Biochemist: The target is a cupin domain-containing protein from a Deltaproteobacteria bacterium: MVKYLVEQEVKGDVFPEPFARTIKHLASPQTLGTQKIWLGIDEIQPHNSSNGHAHGGQEEVFFFLSGQGQVKLNEEEIEVGPGYCVFCPMGSFHQVINPGETILRFVAVVSPPFTPEGFGSSHGKTRKG

The starting nanobody, numbered sequentially, is: DVQLVESGGGLVQAGGSLGLSCAASGTISDENVMGWYRQAPGKQREMVATSTSDGKTYYADSAKGRFTISRDNAKNTVYLQMNSLKPEDTAVYYCNYAELVNPYFPINYWGQGTQVTVSS

Modelled complex:
Amino acid sequence: MVKYLVEQEVKGDVFPEPFARTIKHLASPQTLGTQKIWLGIDEIQPHNSSNGHAHGGQEEVFFFLSGQGQVKLNEEEIEVGPGYCVFCPMGSFHQVINPGETILRFVAVVSPPFTPEGFGSSHGKTRKG
Amino acid sequence: DVQLVESGGGLVQAGGSLGLSCAASGTISDENVMGWYRQAPGKQREMVATSTSDGKTYYADSAKGRFTISRDNAKNTVYLQMNSLKPEDTAVYYCNYAELVNPYFPINYWGQGTQVTVSS
């Protein structure tokens, strides 16, 4: 049986200011049952960013759909917009920054997926406890 | 798990001041954000002020110049000093604690809310 989601029907999980963004989990162990790939939509609100961090266990790729922003990767920074594809190797520090007045919207791919241990009720579509 | 205890709400006349306090207990991460959101009747919950664990502060435009957020990391407590209050500030104020370690699964805890009522 074909497993699928329609992105427009996914509400997403929200981070607080100053990291206000909506993460829509599309392909993941908790949604479509993938084992090694996470894919979703990240929508960063105006004048917000992802929290900058480094982690050693995952590769991440960002593919930008709309808006204009910046990606910090270790000690480098590039401007990004529609059509940019950015690879964040395992162990890299990375942060996506939206300095503009419109939503910065991109596909994120992560492998292996992050575990949802400790996630709250905001992600409860896949977790009924 | 994290528990939040809010205090300091109440009734005040326009132009007055109130202080809110929110203490977090339990397993506190090194990377977190604490702050206040508010919700007036018939409106969506909105950000008022937040403070990161490394000491940076952020304010909604409606709060700038009138409200001051501060935190005491030793007590895991965040404070909101609200001055020059207006009737438009009337709302339930909710304390928020968010962990930022997992970049794709936000973990948010919310207080039960405290009523702030500003009479004209």
């Amino acid at each position: 049986m074909v497993k699928y989601l329609v992105e427009q029907e996914v509400k997403g999980d929200v981070f607080p200011e100053p990291f206000a963004r909506t993460i829509k989990h599309l392909a993941s162990p908790q949604t479509l049952g993938t084992q090694k790939i996470w894919l979703g939509i990240d929508e960063i609100q105006p004048h917000n960013s992802s929290n900058g961090h480094a982690h050693g266990g995952q590769e991440e790729v960002f593919f930008f759909l709309s808006g204009q922003g910046q990606v910090k990767l270790n000690e480098e920074e590039i401007e990004v917009g529609p059509g940019y594809c950015v690879f964040c190797p395992m162990g890299s520090f990375h942060q996506v920054i939206n300095p503009g007045e419109t939503i910065l919207r991109f596909v994120a791919v992560v492998s292996p997926p992050f575990t949802p241990e400790g996630f709250g009720s905001s992600h409860g579509k896949t977790r009924k406890g | 798990d994290v528990q939040l205890v809010e205090s300091g709400g109440g009734l005040v006349q326009a132009g007055g001041s109130l202080g809110l306090s929110c203490a977090a207990s339990g397993t506190i991460s090194d990377e977190n954000v604490m702050g206040w959101y508010r919700q007036a009747p018939g409106k969506q919950r909105e950000m008022v002020a937040t403070s990161t664990s490394d000491g940076k502060t952020y304010y909604a435009d409606s709060a700038k110049g009138r409200f001051t957020i501060s935190r005491d990391n030793a007590k895991n407590t965040v404070y909101l000093q609200m001055n020059s209050l207006k009737p438009e500030d009337t709302a339930v104020y909710y304390c928020n604690y968010a962990e930022l370690v997992n970049p794709y699964f936000p973990i948010n805890y919310w207080g039960q809310g405290t009523q702030v009522t500003v009479s004209s």

Structural biologist: All structures and binding changes here are computed, and none is confirmed by measurement.

Biochemist: What does Pro106Leu do in the binder's CDR3?

Structural biologist: It is predicted to strengthen binding and becomes the template for the next swap. Proline lies against target Asp13, Val14 and Phe15, while leucine keeps only Phe15. The binder shifts, losing hydrogen bonds from its Tyr37 and Asn108 to the target backbone. Leucine may fit the aromatic ring better, but the contacts don't explain the gain.

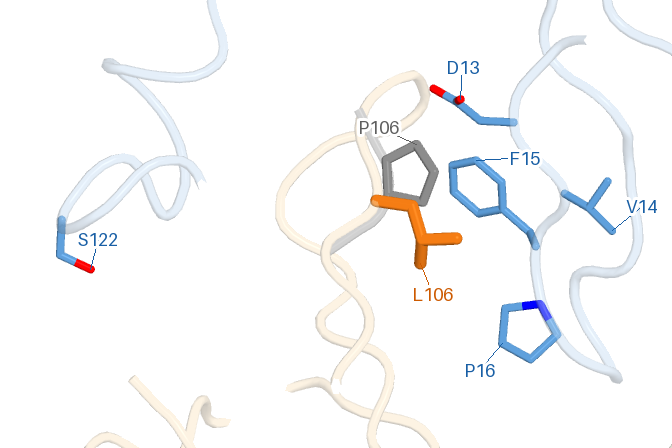
Pro106Leu near target Asp13, Val14 and Phe15, with the old side chain gray, the new one orange and target residues blue. Each close-up shows one of several predicted models, with close polar atoms joined by dashes; a bond that most other predictions lack is treated as absent in the text.

Biochemist: And Tyr58Leu, in CDR2?

Structural biologist: It scores far below the template. Both side chains touch target Glu17 and Pro18, though binder Val33 loses target Pro16. A flat ring probably covers proline better than leucine does.

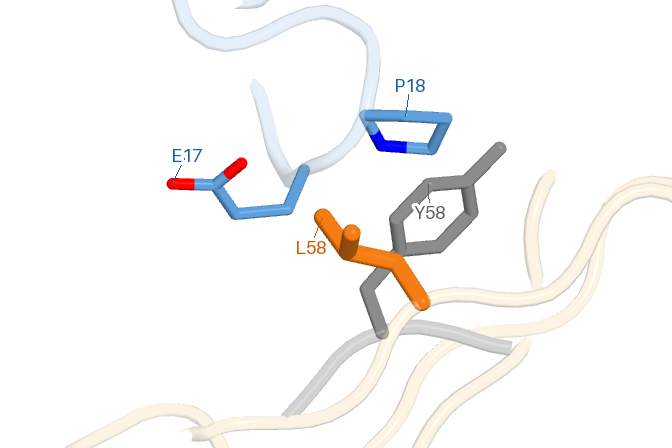
Tyr58Leu beside target Glu17 and Pro18.

Biochemist: What about Tyr104Phe, in CDR3?

Structural biologist: The calculation disfavors it. Tyrosine nestles among target Ile23, Trp38, Ala108, Val110 and Phe114 and hydrogen-bonds to Glu60. Phenylalanine keeps most of that packing but has no hydroxyl for Glu60, which is the likely cost.

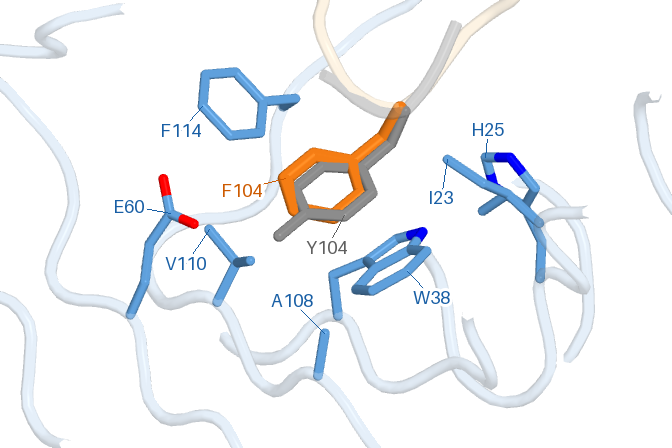
Tyr104Phe among target Trp38, Glu60 and Phe114.

Biochemist: Next door, Pro103Thr?

Structural biologist: It scores about level with the template, so proline stays. The backbone hydrogen bond to target Arg21 survives, and packing on His53 and Phe114 gives way to a hydrogen bond with His55. As the binder shifts, its Glu31 also bonds to target His53, so gains may offset losses.

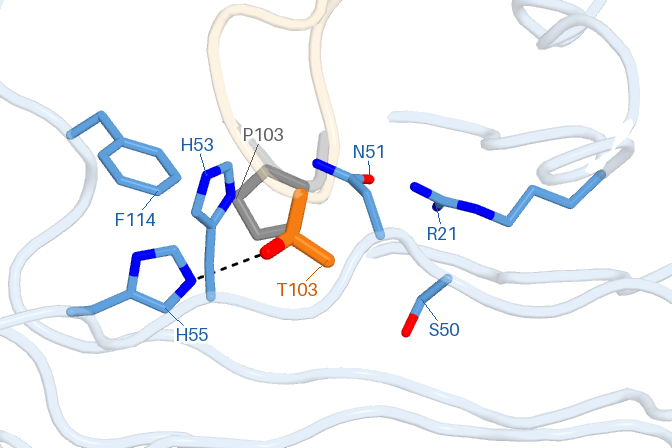
Pro103Thr near target Arg21, His53 and His55.

Biochemist: And Pro103Tyr?

Structural biologist: Predicted binding is far worse. Tyrosine keeps the target's Arg21 and His53, bonds to Ser50 and reaches His94, but loses Phe114. The binder moves, suggesting that the ring is too bulky to sit where proline does.

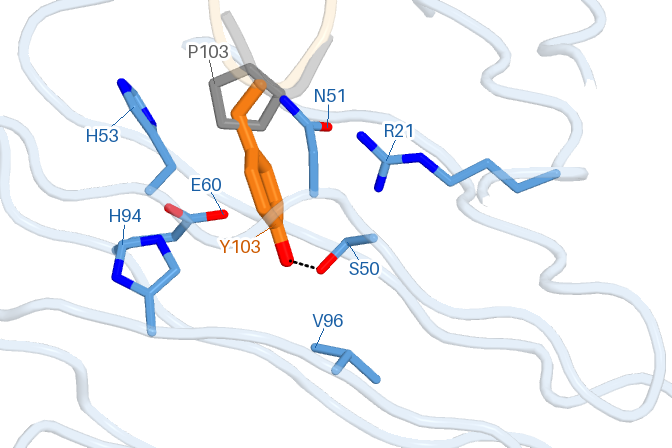
Pro103Tyr near target Ser50, His53 and His94.

Biochemist: How does Phe105Gly fare, also in CDR3?

Structural biologist: The score is essentially unchanged, and phenylalanine stays. Its ring rests on target His25, Phe114, Thr115 and Pro116, whereas glycine only grazes the surface. The binder resettles, perhaps compensating: its Leu106 backbone bonds to target Gly118 and Ser121, and its Ile107 meets target Glu117.

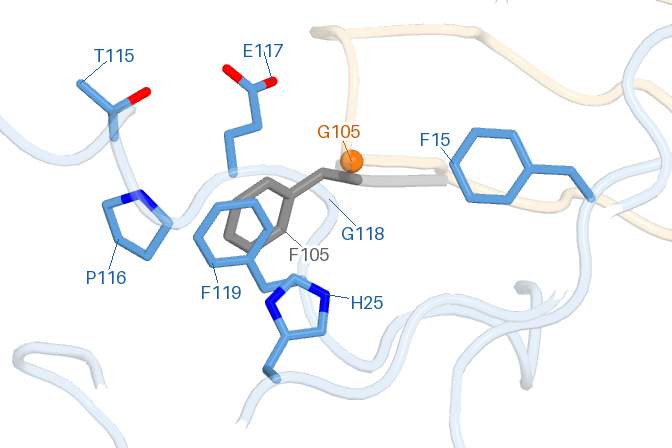
Phe105Gly near target His25, Pro116 and Gly118.

Biochemist: Over in CDR1, Glu31Ile?

Structural biologist: That is predicted to weaken binding. Glutamate brushes target Asn51 and His53, isoleucine brushes only Asn51, and the binder shifts. This polar edge may prefer a polar partner, though such faint contacts are thin evidence.

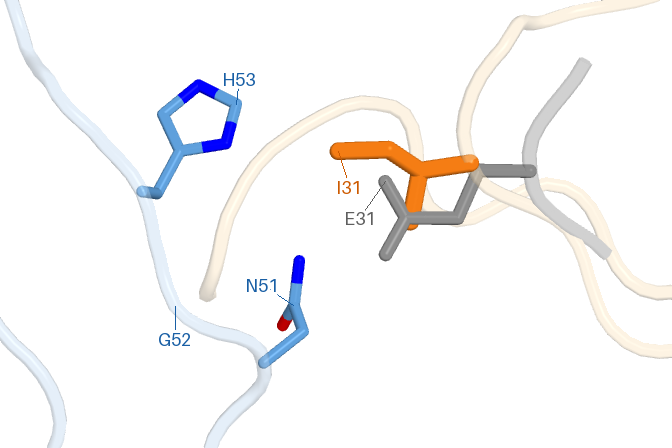
Glu31Ile near target Asn51 and His53.

Biochemist: What happens with Tyr104Arg?

Structural biologist: It scores below the template. Arginine forms a salt bridge with target Glu60, but loses Ile23, Ala108 and Val110 and brings positive charge close to Arg21. The ion pair apparently cannot repay the lost packing and the repulsion.

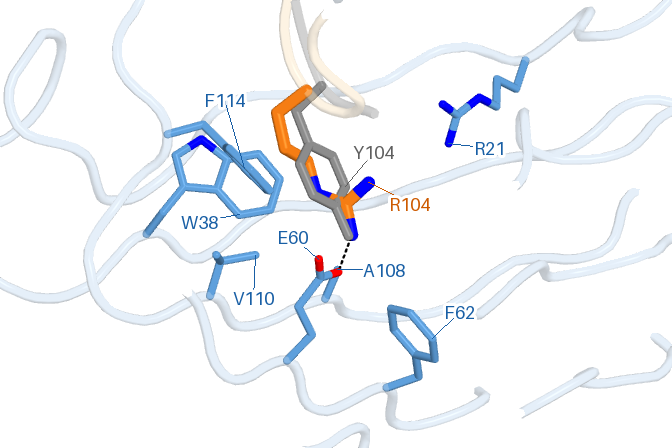
Tyr104Arg near target Arg21, Trp38 and Glu60.

Biochemist: And Val101Pro, in CDR3?

Structural biologist: The calculation favors it, so it joins Leu106 in the template. Valine touches target Phe119 and Gly120, while proline has no lasting contact, and the binder shifts. Proline restricts the backbone and may hold the loop in a useful shape, but the contacts themselves offer no explanation.

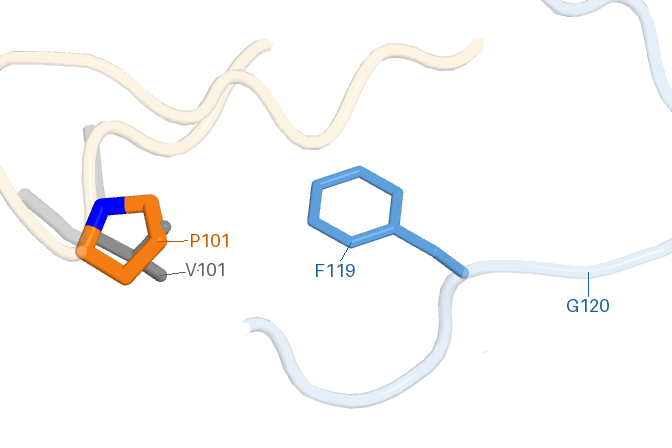
Val101Pro near target Phe119 and Gly120.

Biochemist: On that template, what does Ala98Val do in the same loop?

Structural biologist: It is predicted to bind worse. Either residue touches target Pro16, but with valine the binder moves and trades contacts, its Leu100 leaving target Phe15 and its Asn102 exchanging target Phe114 for Phe119. The branched side chain may crowd a close fit.

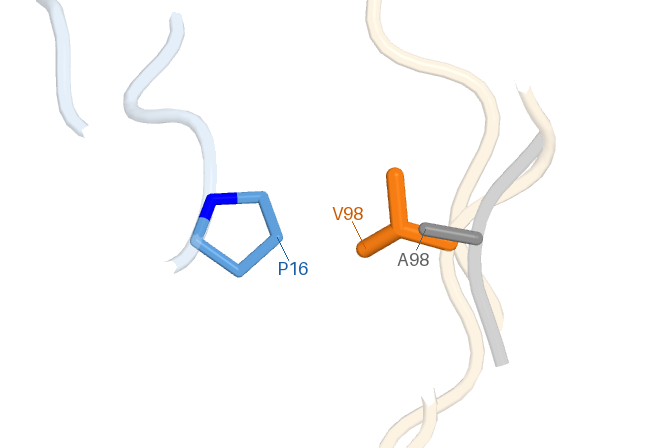
Ala98Val beside target Pro16.

Biochemist: What about Tyr104Phe with Pro101 in place?

Structural biologist: Again it scores below the template. The hydrophobic contacts persist, as does the backbone bond to target His25, but contact with Glu60 disappears. That points once more to the hydroxyl.

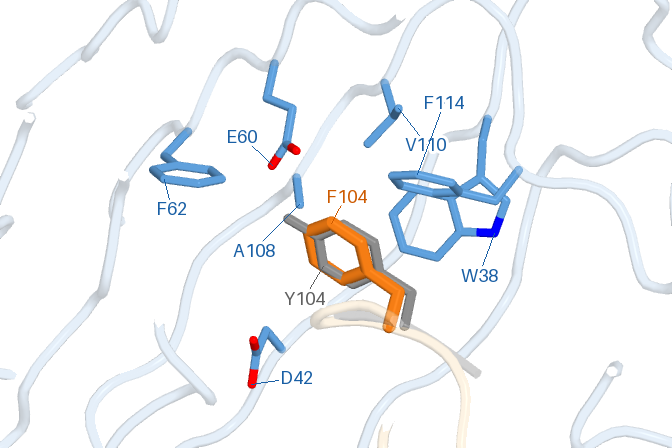
Tyr104Phe among target Trp38, Glu60 and Val110.

Biochemist: And Pro103Thr on this template?

Structural biologist: This time the calculation disfavors it. Threonine again trades target His53 and Phe114 for a bond to His55, but binder Glu31 gains no bond, and binder Tyr104 loses its packing against target Glu60. The trade seems to depend on the surrounding loop.

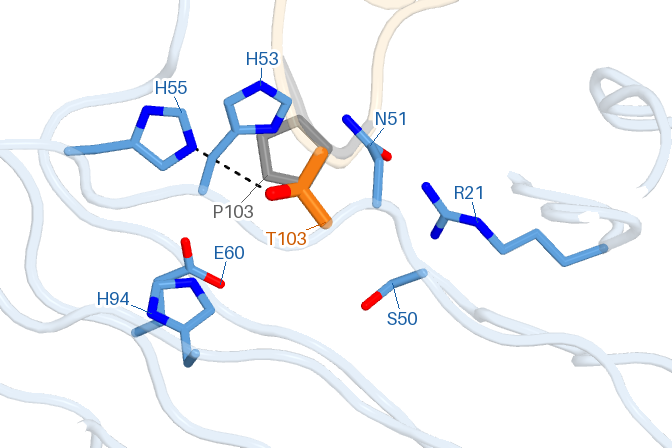
Pro103Thr near target His53, His55 and Glu60.

Biochemist: How does Tyr104Arg do here?

Structural biologist: It scores far below the template. Tyrosine's pocket contacts give way to no reliably modelled arrangement, so I can't say where arginine sits.

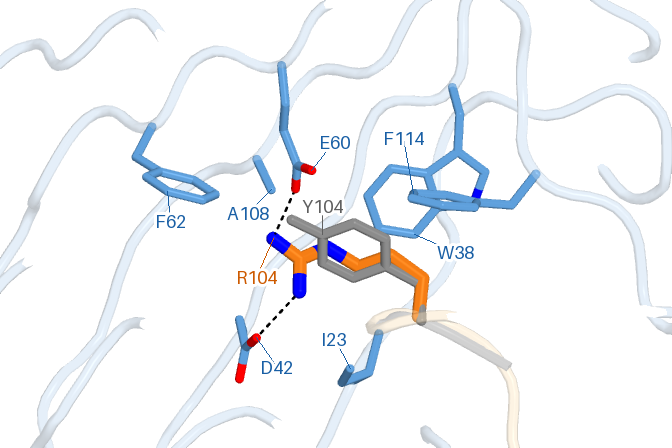
Tyr104Arg with target Trp38, Glu60 and Phe114.

Biochemist: Further along CDR3, Asn108Ser?

Structural biologist: Predicted binding hardly changes, and asparagine stays. It lost its bond to target Val14 in the first step, and neither it nor serine now holds a stable contact, which fits the indifference.

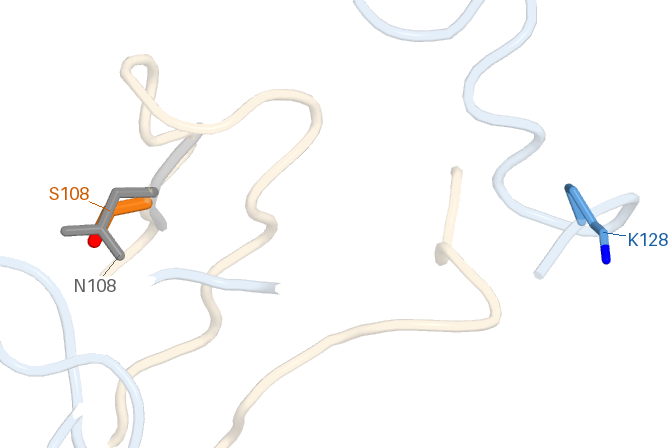
Asn108Ser with target Lys128.

Biochemist: And its neighbor, Tyr109Gln?

Structural biologist: That is predicted to weaken binding sharply. Tyrosine only skims target Arg127, and glutamine makes no persistent contact. So small a loss doesn't account for the drop; the ring might support CDR3 itself.

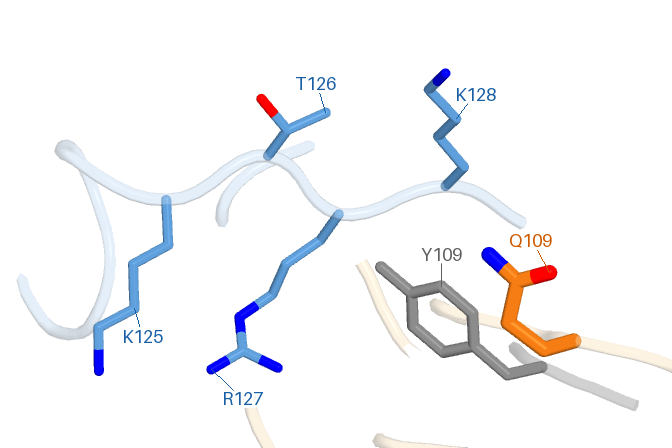
Tyr109Gln near target Arg127.

Biochemist: What does Leu106Thr do?

Structural biologist: It is strongly disfavored by the calculation. Both residues touch target Phe15, but threonine is shorter and partly polar. Since leucine also outscores proline, a longer hydrophobic side chain probably covers that ring best.

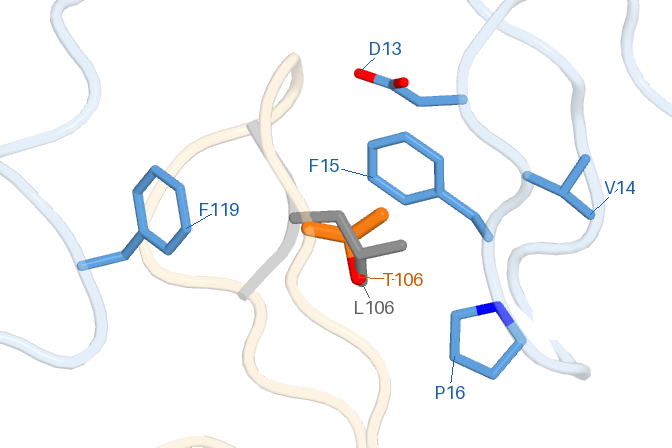
Leu106Thr near target Phe15.

Biochemist: And Tyr104Lys?

Structural biologist: It is predicted to bind far worse, and no trustworthy placement emerges. Lysine could in principle pair with target Glu60, but a flexible, charged chain is presumably a poor substitute for the ring in a largely hydrophobic pocket.

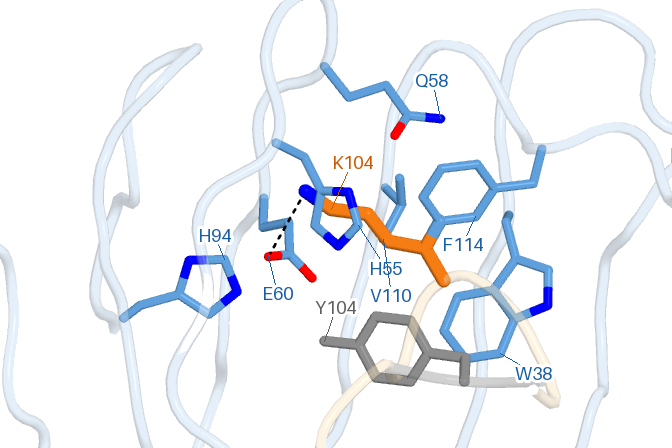
Tyr104Lys with target Trp38, Glu60 and Val110.

Biochemist: Which design comes out best overall?

Structural biologist: The one carrying Val101Pro/Pro106Leu. It scores far above the start, with moderate confidence in its modelled interface: DVQLVESGGGLVQAGGSLGLSCAASGTISDENVMGWYRQAPGKQREMVATSTSDGKTYYADSAKGRFTISRDNAKNTVYLQMNSLKPEDTAVYYCNYAELPNPYFLINYWGQGTQVTVSS

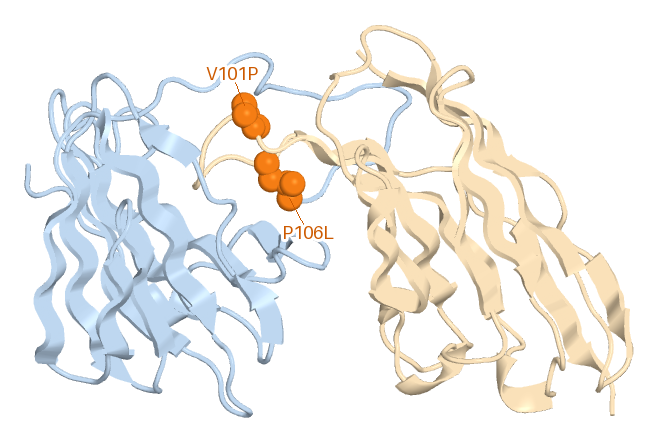
The final complex, with the target pale blue, the binder pale orange and the side chains at 101 and 106 as orange spheres.

Biochemist: So what does this target want from a binder?

Structural biologist: The predictions favor tyrosine at binder position 104, with its ring in the pocket around target Trp38, Val110 and Phe114 and its hydroxyl on Glu60. They favor a compact proline at 103 against target His53 and Phe114, leucine at 106 on target Phe15, and proline at 101, possibly for loop shape.

Along the target's Pro16 to Phe19 loop, the calculation prefers a small residue at binder position 98 and an aromatic ring at 58. Binder Val33, Thr50 and Leu100 also engage that loop, but are untested. Binder Glu31 and Tyr109 look worth keeping despite their faint contacts, while 105 and 108 each tolerate the one swap tried.

The predictions argue against positive charge or loss of the hydroxyl at 104, bulk at 98 or 103, and a short polar residue at 106.